Scientist: The target is a ribbon-helix-helix CopG domain-containing protein: MDATIETISKTLGIKKSELIENGMQAYLKNEKRRLNSEIIDIFSKYDVDSLEEFDEKINKRKLGETETFDDFTRLDHLLDRRDKIDSLLREI

The starting binder is a nanobody, numbered sequentially along its chain: EVQLVESGGGLVQPGRSLTLSCAASGFSVSDAVMGWYRQAPGKQRELVAAIGFKLILYADSVKGRFTISRDNAKNSIYLQMNSLRPEDTALYYCAAVPVSTGLKYWGQGTQVTVSS

Predicted starting complex, target first:
């Protein structure tokens, strides 16, 4: 880890502290991007454009209740993780 | 060890109310998506209600009559069932999907019978 940071710092002329800060921010932003892509995939499955539409549509569906619970669970976990990442991004 | 224990089932007259409880151990209900399912004789198990961190879901057949809630202090969830009908008669199961495992766990079930 430190050897890799040192090499990048010297090669690119970037302070180690700057590299660490930008690296953490880039990681969190990339993770948020991946989460948003998964959320959009679920929205596309239900042909909705928003959480409000998803909530309305899933609450009116009778079919596929096992699959619906799995999708509900996955979406809820994704939203929670995204909020945690947003909180971390505000601190750095 | 993850365990879910349902209670509060019984025999009630139509139009009455009943509260089901599901006590969890082995994980915190505040770290899981939780739900209630029911299965009537000869029918497939169906989702009744679910509660997550951001979302709450109700089956169309119970919307407006049933309320799911979470009590983190007692590590439990509840299903408040109002205006009960004979068609609500079923074995009611608690289910959980903790974020830590991503696996679905089931309780043993509690019987609700709505009859004159």
């Amino acid at each position: 880890m430190d050897a890799t940071i040192e090499t990048i710092s010297k090669t690119l002329g970037i302070k180690k502290s700057e590299l660490i800060e930008n690296g953490m921010q880039a990681y969190l932003k990339n993770e948020k991007r991946r989460l948003n892509s998964e959320i959009i995939d679920i929205f596309s499955k239900y042909d909705v454009d928003s959480l409000e539409e998803f909530d309305e549509k899933i609450n009116k569906r009778k079919l596929g209740e096992t699959e619906t619970f799995d999708d509900f669970t996955r979406l809820d976990h994704l939203l929670d993780r995204r909020d945690k990442i947003d909180s971390l991004l505000r601190e750095i | 060890e993850v365990q879910l224990v349902e209670s509060g089932g019984g025999l009630v007259q139509p139009g009455r109310s009943l509260t089901l409880s599901c006590a969890a151990s082995g994980f915190s209900v505040s770290d899981a998506v939780m739900g209630w399912y029911r299965q009537a004789p000869g029918k497939q198990r169906e989702l009744v209600a679910a509660i997550g961190f951001k979302l709450i879901l109700y089956a169309d057949s119970v919307k407006g009559r049933f309320t799911i809630s979470r009590d983190n202090a007692k590590n439990s969830i509840y299903l408040q069932m109002n205006s009960l009908r004979p068609e609500d008669t079923a074995l009611y199961y608690c289910a959980a999907v903790p974020v830590s495992t991503g696996l679905k766990y089931w309780g043993q079930g509690t019987q609700v019978t709505v009859s004159s």

Where do they meet?

Colleague: On a mostly helical site. Target Leu51, Phe54, Ile58, Phe69 and Phe72 offer hydrophobic surface, while Asp76, Asp80 and Asp83 form an acidic stretch beside His77 and Leu79. The binder uses all three CDR loops and some framework. Every structure and outcome here is computed, not measured.

Scientist: The first step puts histidine in place of binder Pro98. Does the binder attach better?

Colleague: No, it is predicted to attach about as before. Neither residue at this CDR3 position keeps steady contact with the target. The parent sequence, our best so far, stays unchanged.

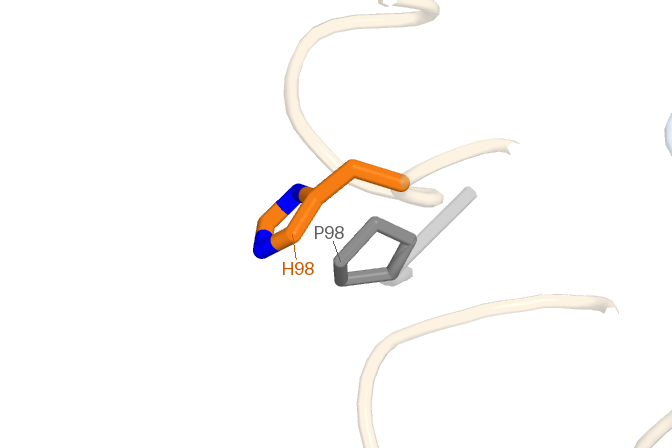
Histidine (orange) in place of Pro98 (gray), with no target residue, otherwise blue, near enough to draw. Only one of the repeated predictions is pictured each time, with dashes for its possible hydrogen bonds; the discussion ignores those that don't recur across predictions.

Scientist: True or false: with tyrosine in place of Lys54, the binder holds less tightly.

Colleague: False; it is predicted to hold more tightly. In CDR2, lysine forms a salt bridge with target Asp83 and rests against Leu79. Tyrosine hydrogen-bonds to Asp83 and the Leu79 backbone, and lies against both Leu79 and Asp80. A ring with a polar tip seems to suit this mixed surface. Tyr54 is carried forward.

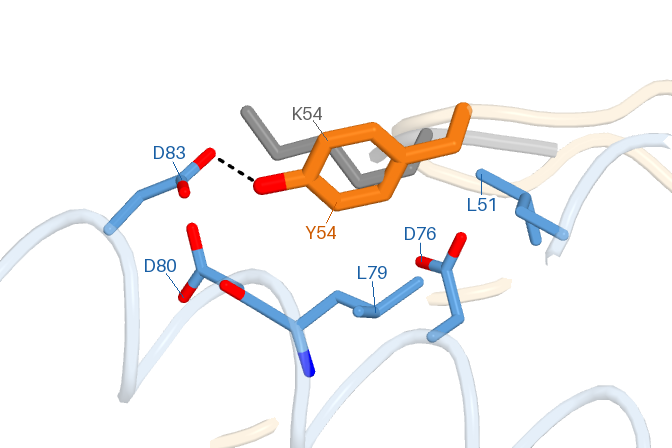
Tyrosine in place of Lys54, with target Leu79, Asp80 and Asp83.

Scientist: Should threonine in place of Ile56 be avoided?

Colleague: Not necessarily; the prediction is neutral. This CDR2 isoleucine only grazes target Asp55 and Asn59. Threonine gains a hydrogen bond to Asn59 through its backbone, without evident benefit. Ile56 stays.

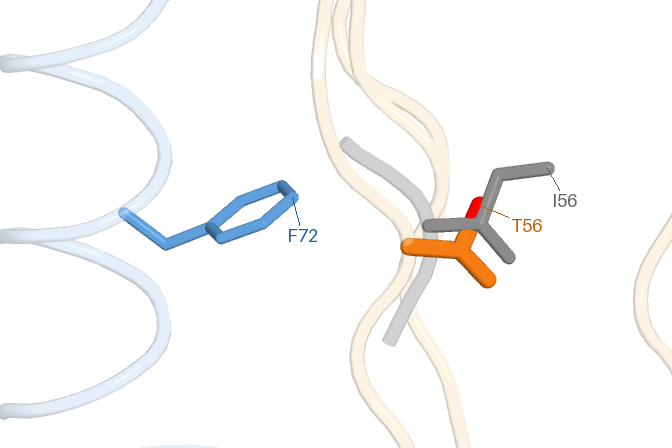
Threonine in place of Ile56, with target Phe72.

Scientist: Would aspartate in place of Leu55, with alanine in place of Val99, make a stronger or weaker candidate?

Colleague: Far weaker, by prediction. In the parent sequence, CDR2's Leu55 nestles against target Leu51, Phe54, Asp55 and Phe72, while CDR3's Val99 meets His77. The variant cannot be placed reliably. Putting a charge in that largely hydrophobic patch may be costly, but this step cannot separate the substitutions. Neither is kept.

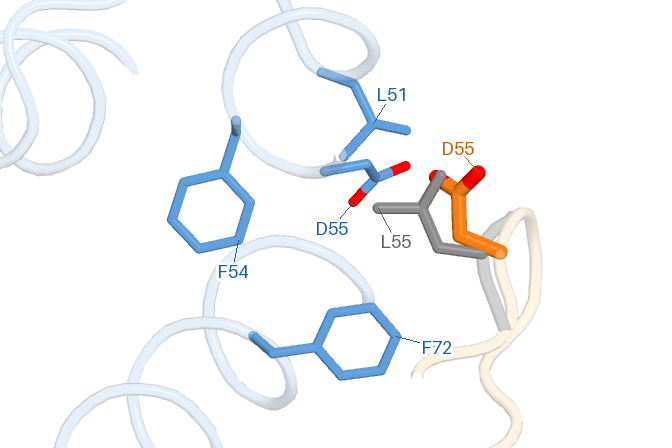
Aspartate in place of Leu55, with target Leu51, Phe54, Asp55 and Phe72.

Scientist: If isoleucine in place of Leu57 and aspartate in place of Val99 were the only differences, would binding remain the same?

Colleague: No, it is expected to decrease. Leu57 in CDR2 touches target Ile58, Asn59, Leu63 and Phe72, and Val99 touches His77. The new contacts are too uncertain to describe. Altered branching or an acid near the acidic stretch could be responsible. Both substitutions are dropped.

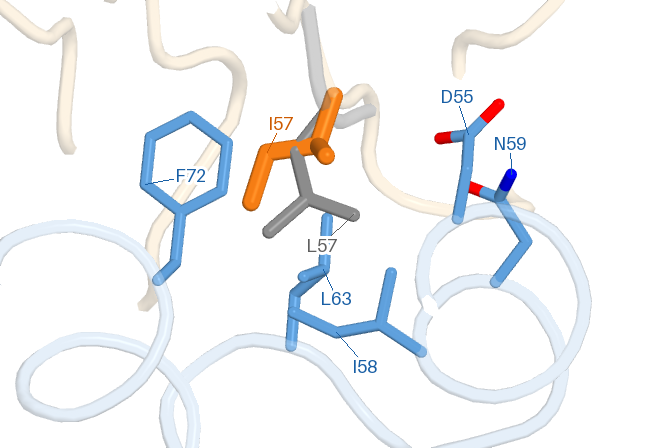
Isoleucine in place of Leu57, with target Ile58, Asn59, Leu63 and Phe72.

Scientist: With aspartate in place of Ser30 and arginine in place of Val99, does the binder attach better?

Colleague: Yes, far better in the prediction. Position 30, in CDR1, has no lasting contact before or after. Arginine keeps valine's contact with target His77 and adds salt bridges to Asp76 and Asp80. Its reach and positive charge offer a plausible explanation, although the two effects are not isolated. Both enter the parent sequence.

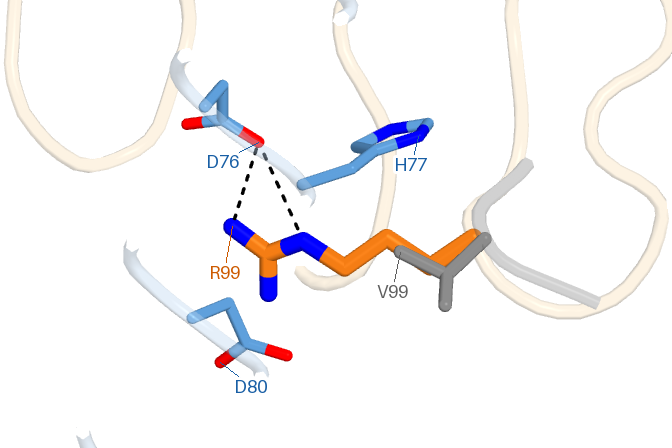
Arginine in place of Val99, with target Asp76, His77 and Asp80.

Scientist: True or false: isoleucine in place of Leu55 loosens binding.

Colleague: True; predicted binding is far weaker. Leucine fits against target Leu51, Phe54, Asp55 and Phe72, whereas the variant has no dependable bound arrangement. Isoleucine is similarly hydrophobic but branches nearer the backbone, so shape probably matters here. Leu55 stays.

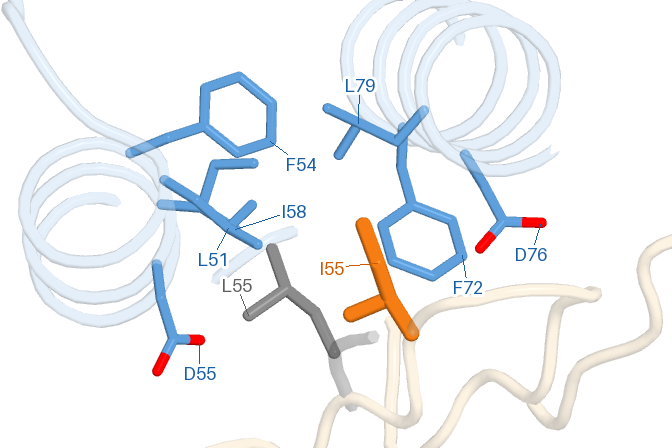
Isoleucine in place of Leu55, with target Leu51, Phe54, Asp55 and Phe72.

Scientist: Should tryptophan in place of Ala50, together with proline in place of Val97, be avoided?

Colleague: Yes, computed binding drops. In CDR2, tryptophan extends alanine's contacts with target Phe69 and Phe72 to Thr73 and Asp76. In CDR3, valine touches target Phe69, Thr73 and His77, with a backbone hydrogen bond to the last, while proline merely brushes Thr73. The binder also shifts. Added bulk or lost CDR3 contacts might explain the drop, and neither substitution is kept.

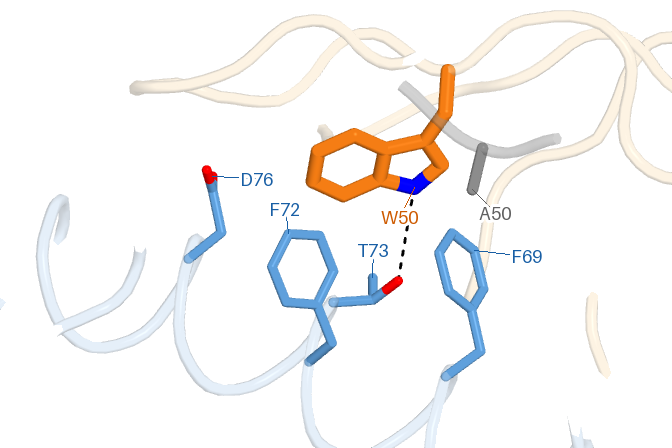
Tryptophan in place of Ala50, with target Phe69, Phe72, Thr73 and Asp76.

Scientist: Would lysine in place of Phe53 make a stronger or weaker candidate?

Colleague: Stronger, the prediction suggests. This CDR2 position retains its backbone hydrogen bond to target Asp76, and lysine adds packing and a salt bridge with Asp80. A positive side chain apparently uses the acidic surface better than phenylalanine does. Lys53 joins the parent sequence.

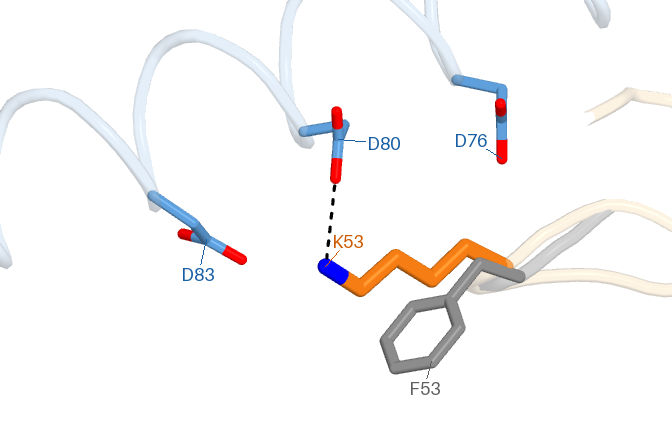
Lysine in place of Phe53, with target Asp76, Asp80 and Asp83.

Scientist: With only lysine in place of Tyr54 and glutamine in place of Arg99, would binding remain the same?

Colleague: No, it is predicted to fall sharply. Lysine forms salt bridges with target Asp80 and Asp83, but loses tyrosine's hydrogen bonds to the Leu79 and Asp80 backbone. Glutamine hydrogen-bonds to target His77 but lacks arginine's bridge to Asp76. Either loss could matter, and the pair is discarded.

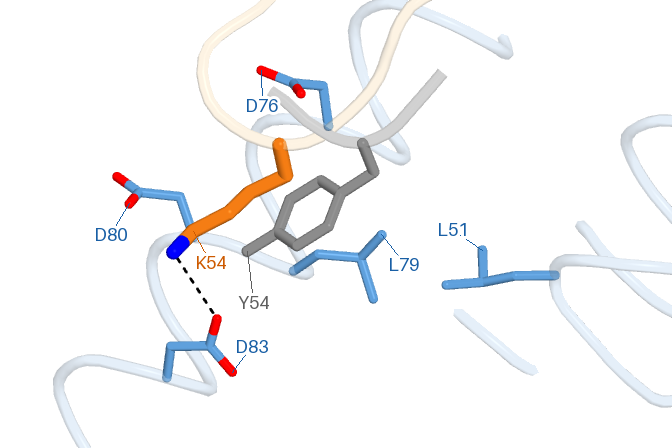
Lysine in place of Tyr54, with target Leu79, Asp80 and Asp83.

Scientist: With lysine in place of Tyr54 alone, does the binder attach better?

Colleague: No, it is modelled to attach less well. Lysine touches target Leu51 and Leu79 and pairs with Asp83, which apparently cannot replace tyrosine's hydrogen bonds. The drop is smaller than in the previous step, suggesting that glutamine at 99 adds its own cost. Tyr54 stays.

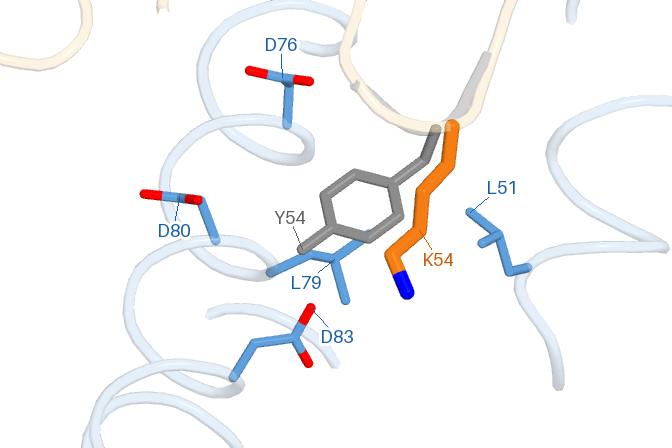
Lysine in place of Tyr54, with target Leu51, Leu79 and Asp83.

Scientist: True or false: aspartate in place of Arg99 makes binding less tight.

Colleague: True, according to the prediction. Aspartate makes a backbone hydrogen bond to target His77, but gives up the Asp76 salt bridge and the packing against His77 and Asp80. This single change supports a preference for a long, positive side chain here. Arg99 remains.

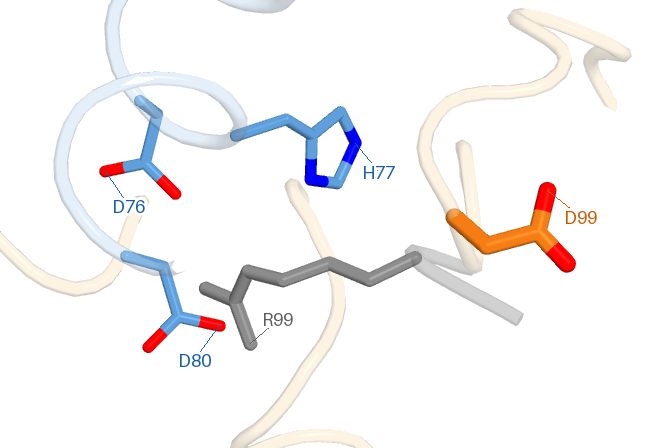
Aspartate in place of Arg99, with target Asp76, His77 and Asp80.

Scientist: Should arginine in place of Tyr54, with serine in place of Arg99, be avoided?

Colleague: Yes, expected binding drops steeply. Arginine at 54 trades tyrosine's bonds to the target backbone for salt bridges with Asp80 and Asp83. Serine still touches target His77 but loses Asp76 and Asp80. The new bridges seem not to repay the combined losses, so the parent sequence stands.

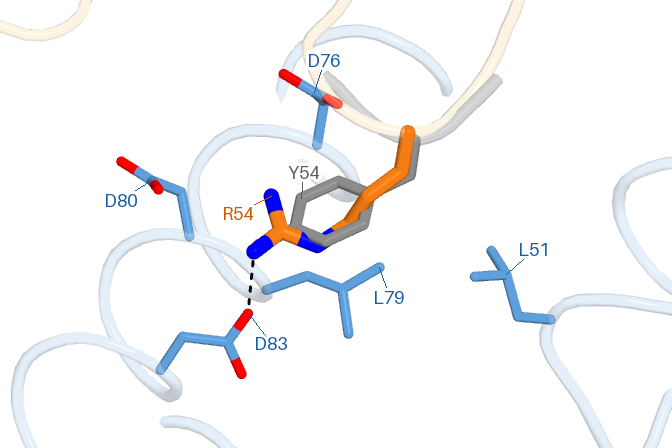
Arginine in place of Tyr54, with target Asp76, Asp80 and Asp83.

Scientist: Would leucine in place of Ile51, with histidine in place of Tyr54, be stronger or weaker?

Colleague: Much weaker, as modelled. Binder position 51, in CDR2, only skims target Phe72 either way. Histidine rests against target Leu51 and Leu79 but makes none of tyrosine's hydrogen bonds. That may explain the result, though a cost from the new leucine cannot be excluded. Neither is retained.

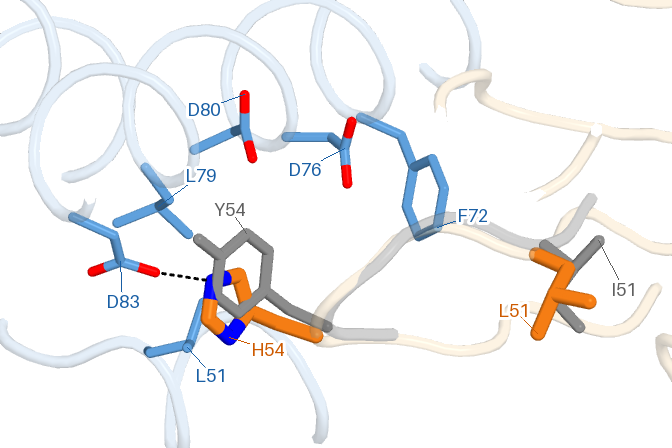
Histidine in place of Tyr54 and leucine in place of Ile51, with target Leu51, Phe72 and Leu79.

Scientist: If asparagine in place of Tyr54 were the only difference, would binding remain the same?

Colleague: No, a large decrease is predicted. Asparagine scarcely reaches target Leu51 and Asp76, and tyrosine's contacts with Leu79, Asp80 and Asp83 disappear. A polar group seems insufficient without the ring's length and surface. Tyr54 is kept.

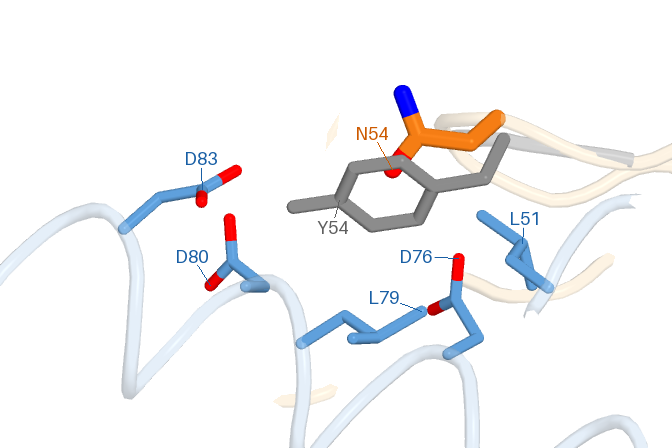
Asparagine in place of Tyr54, with target Leu51, Asp76 and Leu79.

Scientist: With asparagine in place of Asp31, does the binder attach better?

Colleague: No, computed binding is about as before. Asp31 in CDR1 sits near the like charge of target Asp80, while neutral asparagine lightly touches Asp80 and Lys84. The contacts do not explain why removing that apparent repulsion brings no gain. Asp31 stays.

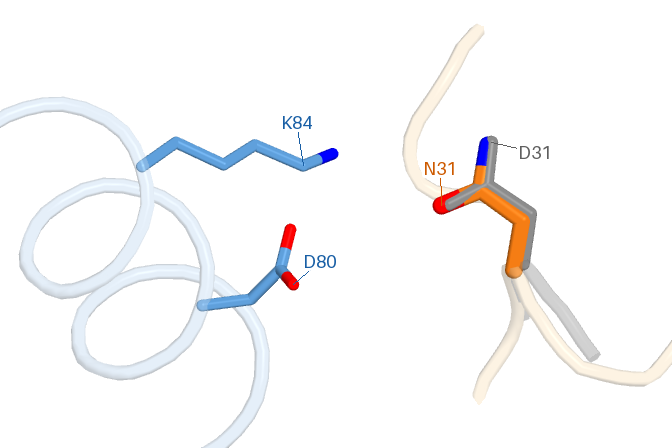
Asparagine in place of Asp31, with target Asp80 and Lys84.

Scientist: True or false: arginine in place of Tyr54, with phenylalanine in place of Arg99, weakens binding.

Colleague: True, and the predicted loss is large. Arginine at 54 pairs with target Asp83 but lacks tyrosine's bonds to the target backbone. Phenylalanine leans on target His77 but cannot form the Asp76 salt bridge. Ring and charge have effectively swapped places, suggesting that their location matters. Both substitutions are dropped.

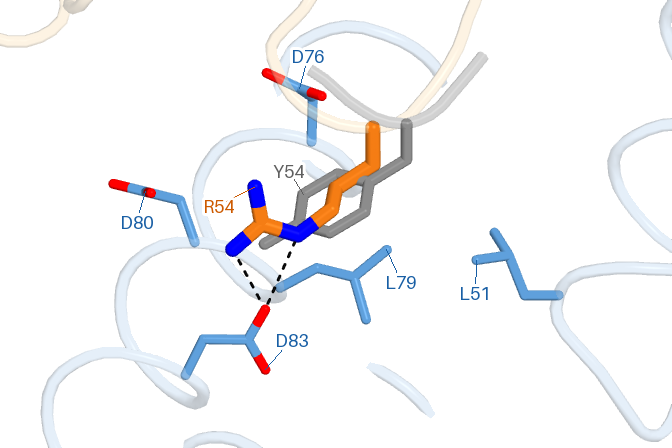
Arginine in place of Tyr54, with target Leu79, Asp80 and Asp83.

Scientist: Should tryptophan in place of Tyr58 be avoided?

Colleague: Not necessarily; it is predicted to be neutral. This CDR2 tyrosine hardly meets target Leu63. Tryptophan hydrogen-bonds to target Asn59 through its backbone, so the larger ring seems to add little. Tyr58 stays.

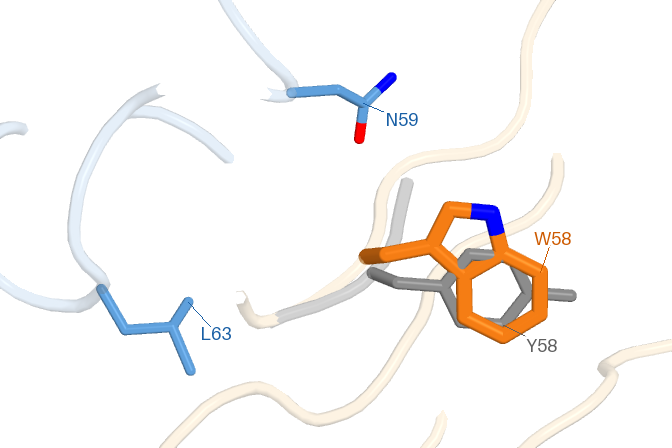
Tryptophan in place of Tyr58, with target Asn59 and Leu63.

Scientist: Which design is best overall?

Colleague: The one carrying Asp30, Lys53, Tyr54 and Arg99, predicted to bind far better than the start: EVQLVESGGGLVQPGRSLTLSCAASGFSVDDAVMGWYRQAPGKQRELVAAIGKYLILYADSVKGRFTISRDNAKNSIYLQMNSLRPEDTALYYCAAVPRSTGLKYWGQGTQVTVSS

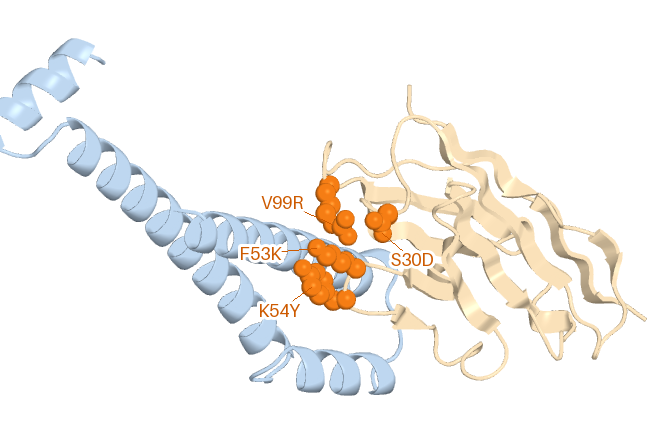
The final complex, with the target pale blue, the binder pale orange and the changed side chains as orange spheres.

Scientist: What does this target want from a binder?

Colleague: The predictions favor long, positive side chains at binder positions 53 and 99, facing target Asp80 and Asp76. At 54 they favor tyrosine, which combines packing with hydrogen bonds to the target backbone and Asp83. Over the hydrophobic surface they favor keeping binder Leu55 and, less certainly because the evidence comes from paired substitutions, Ala50, Leu57 and Val97.

They disfavor an acid at 99, isoleucine at 55, and giving up Tyr54 for a shorter polar residue or another positive charge. The substitutions tried at binder positions 31, 56, 58 and 98 make little predicted difference.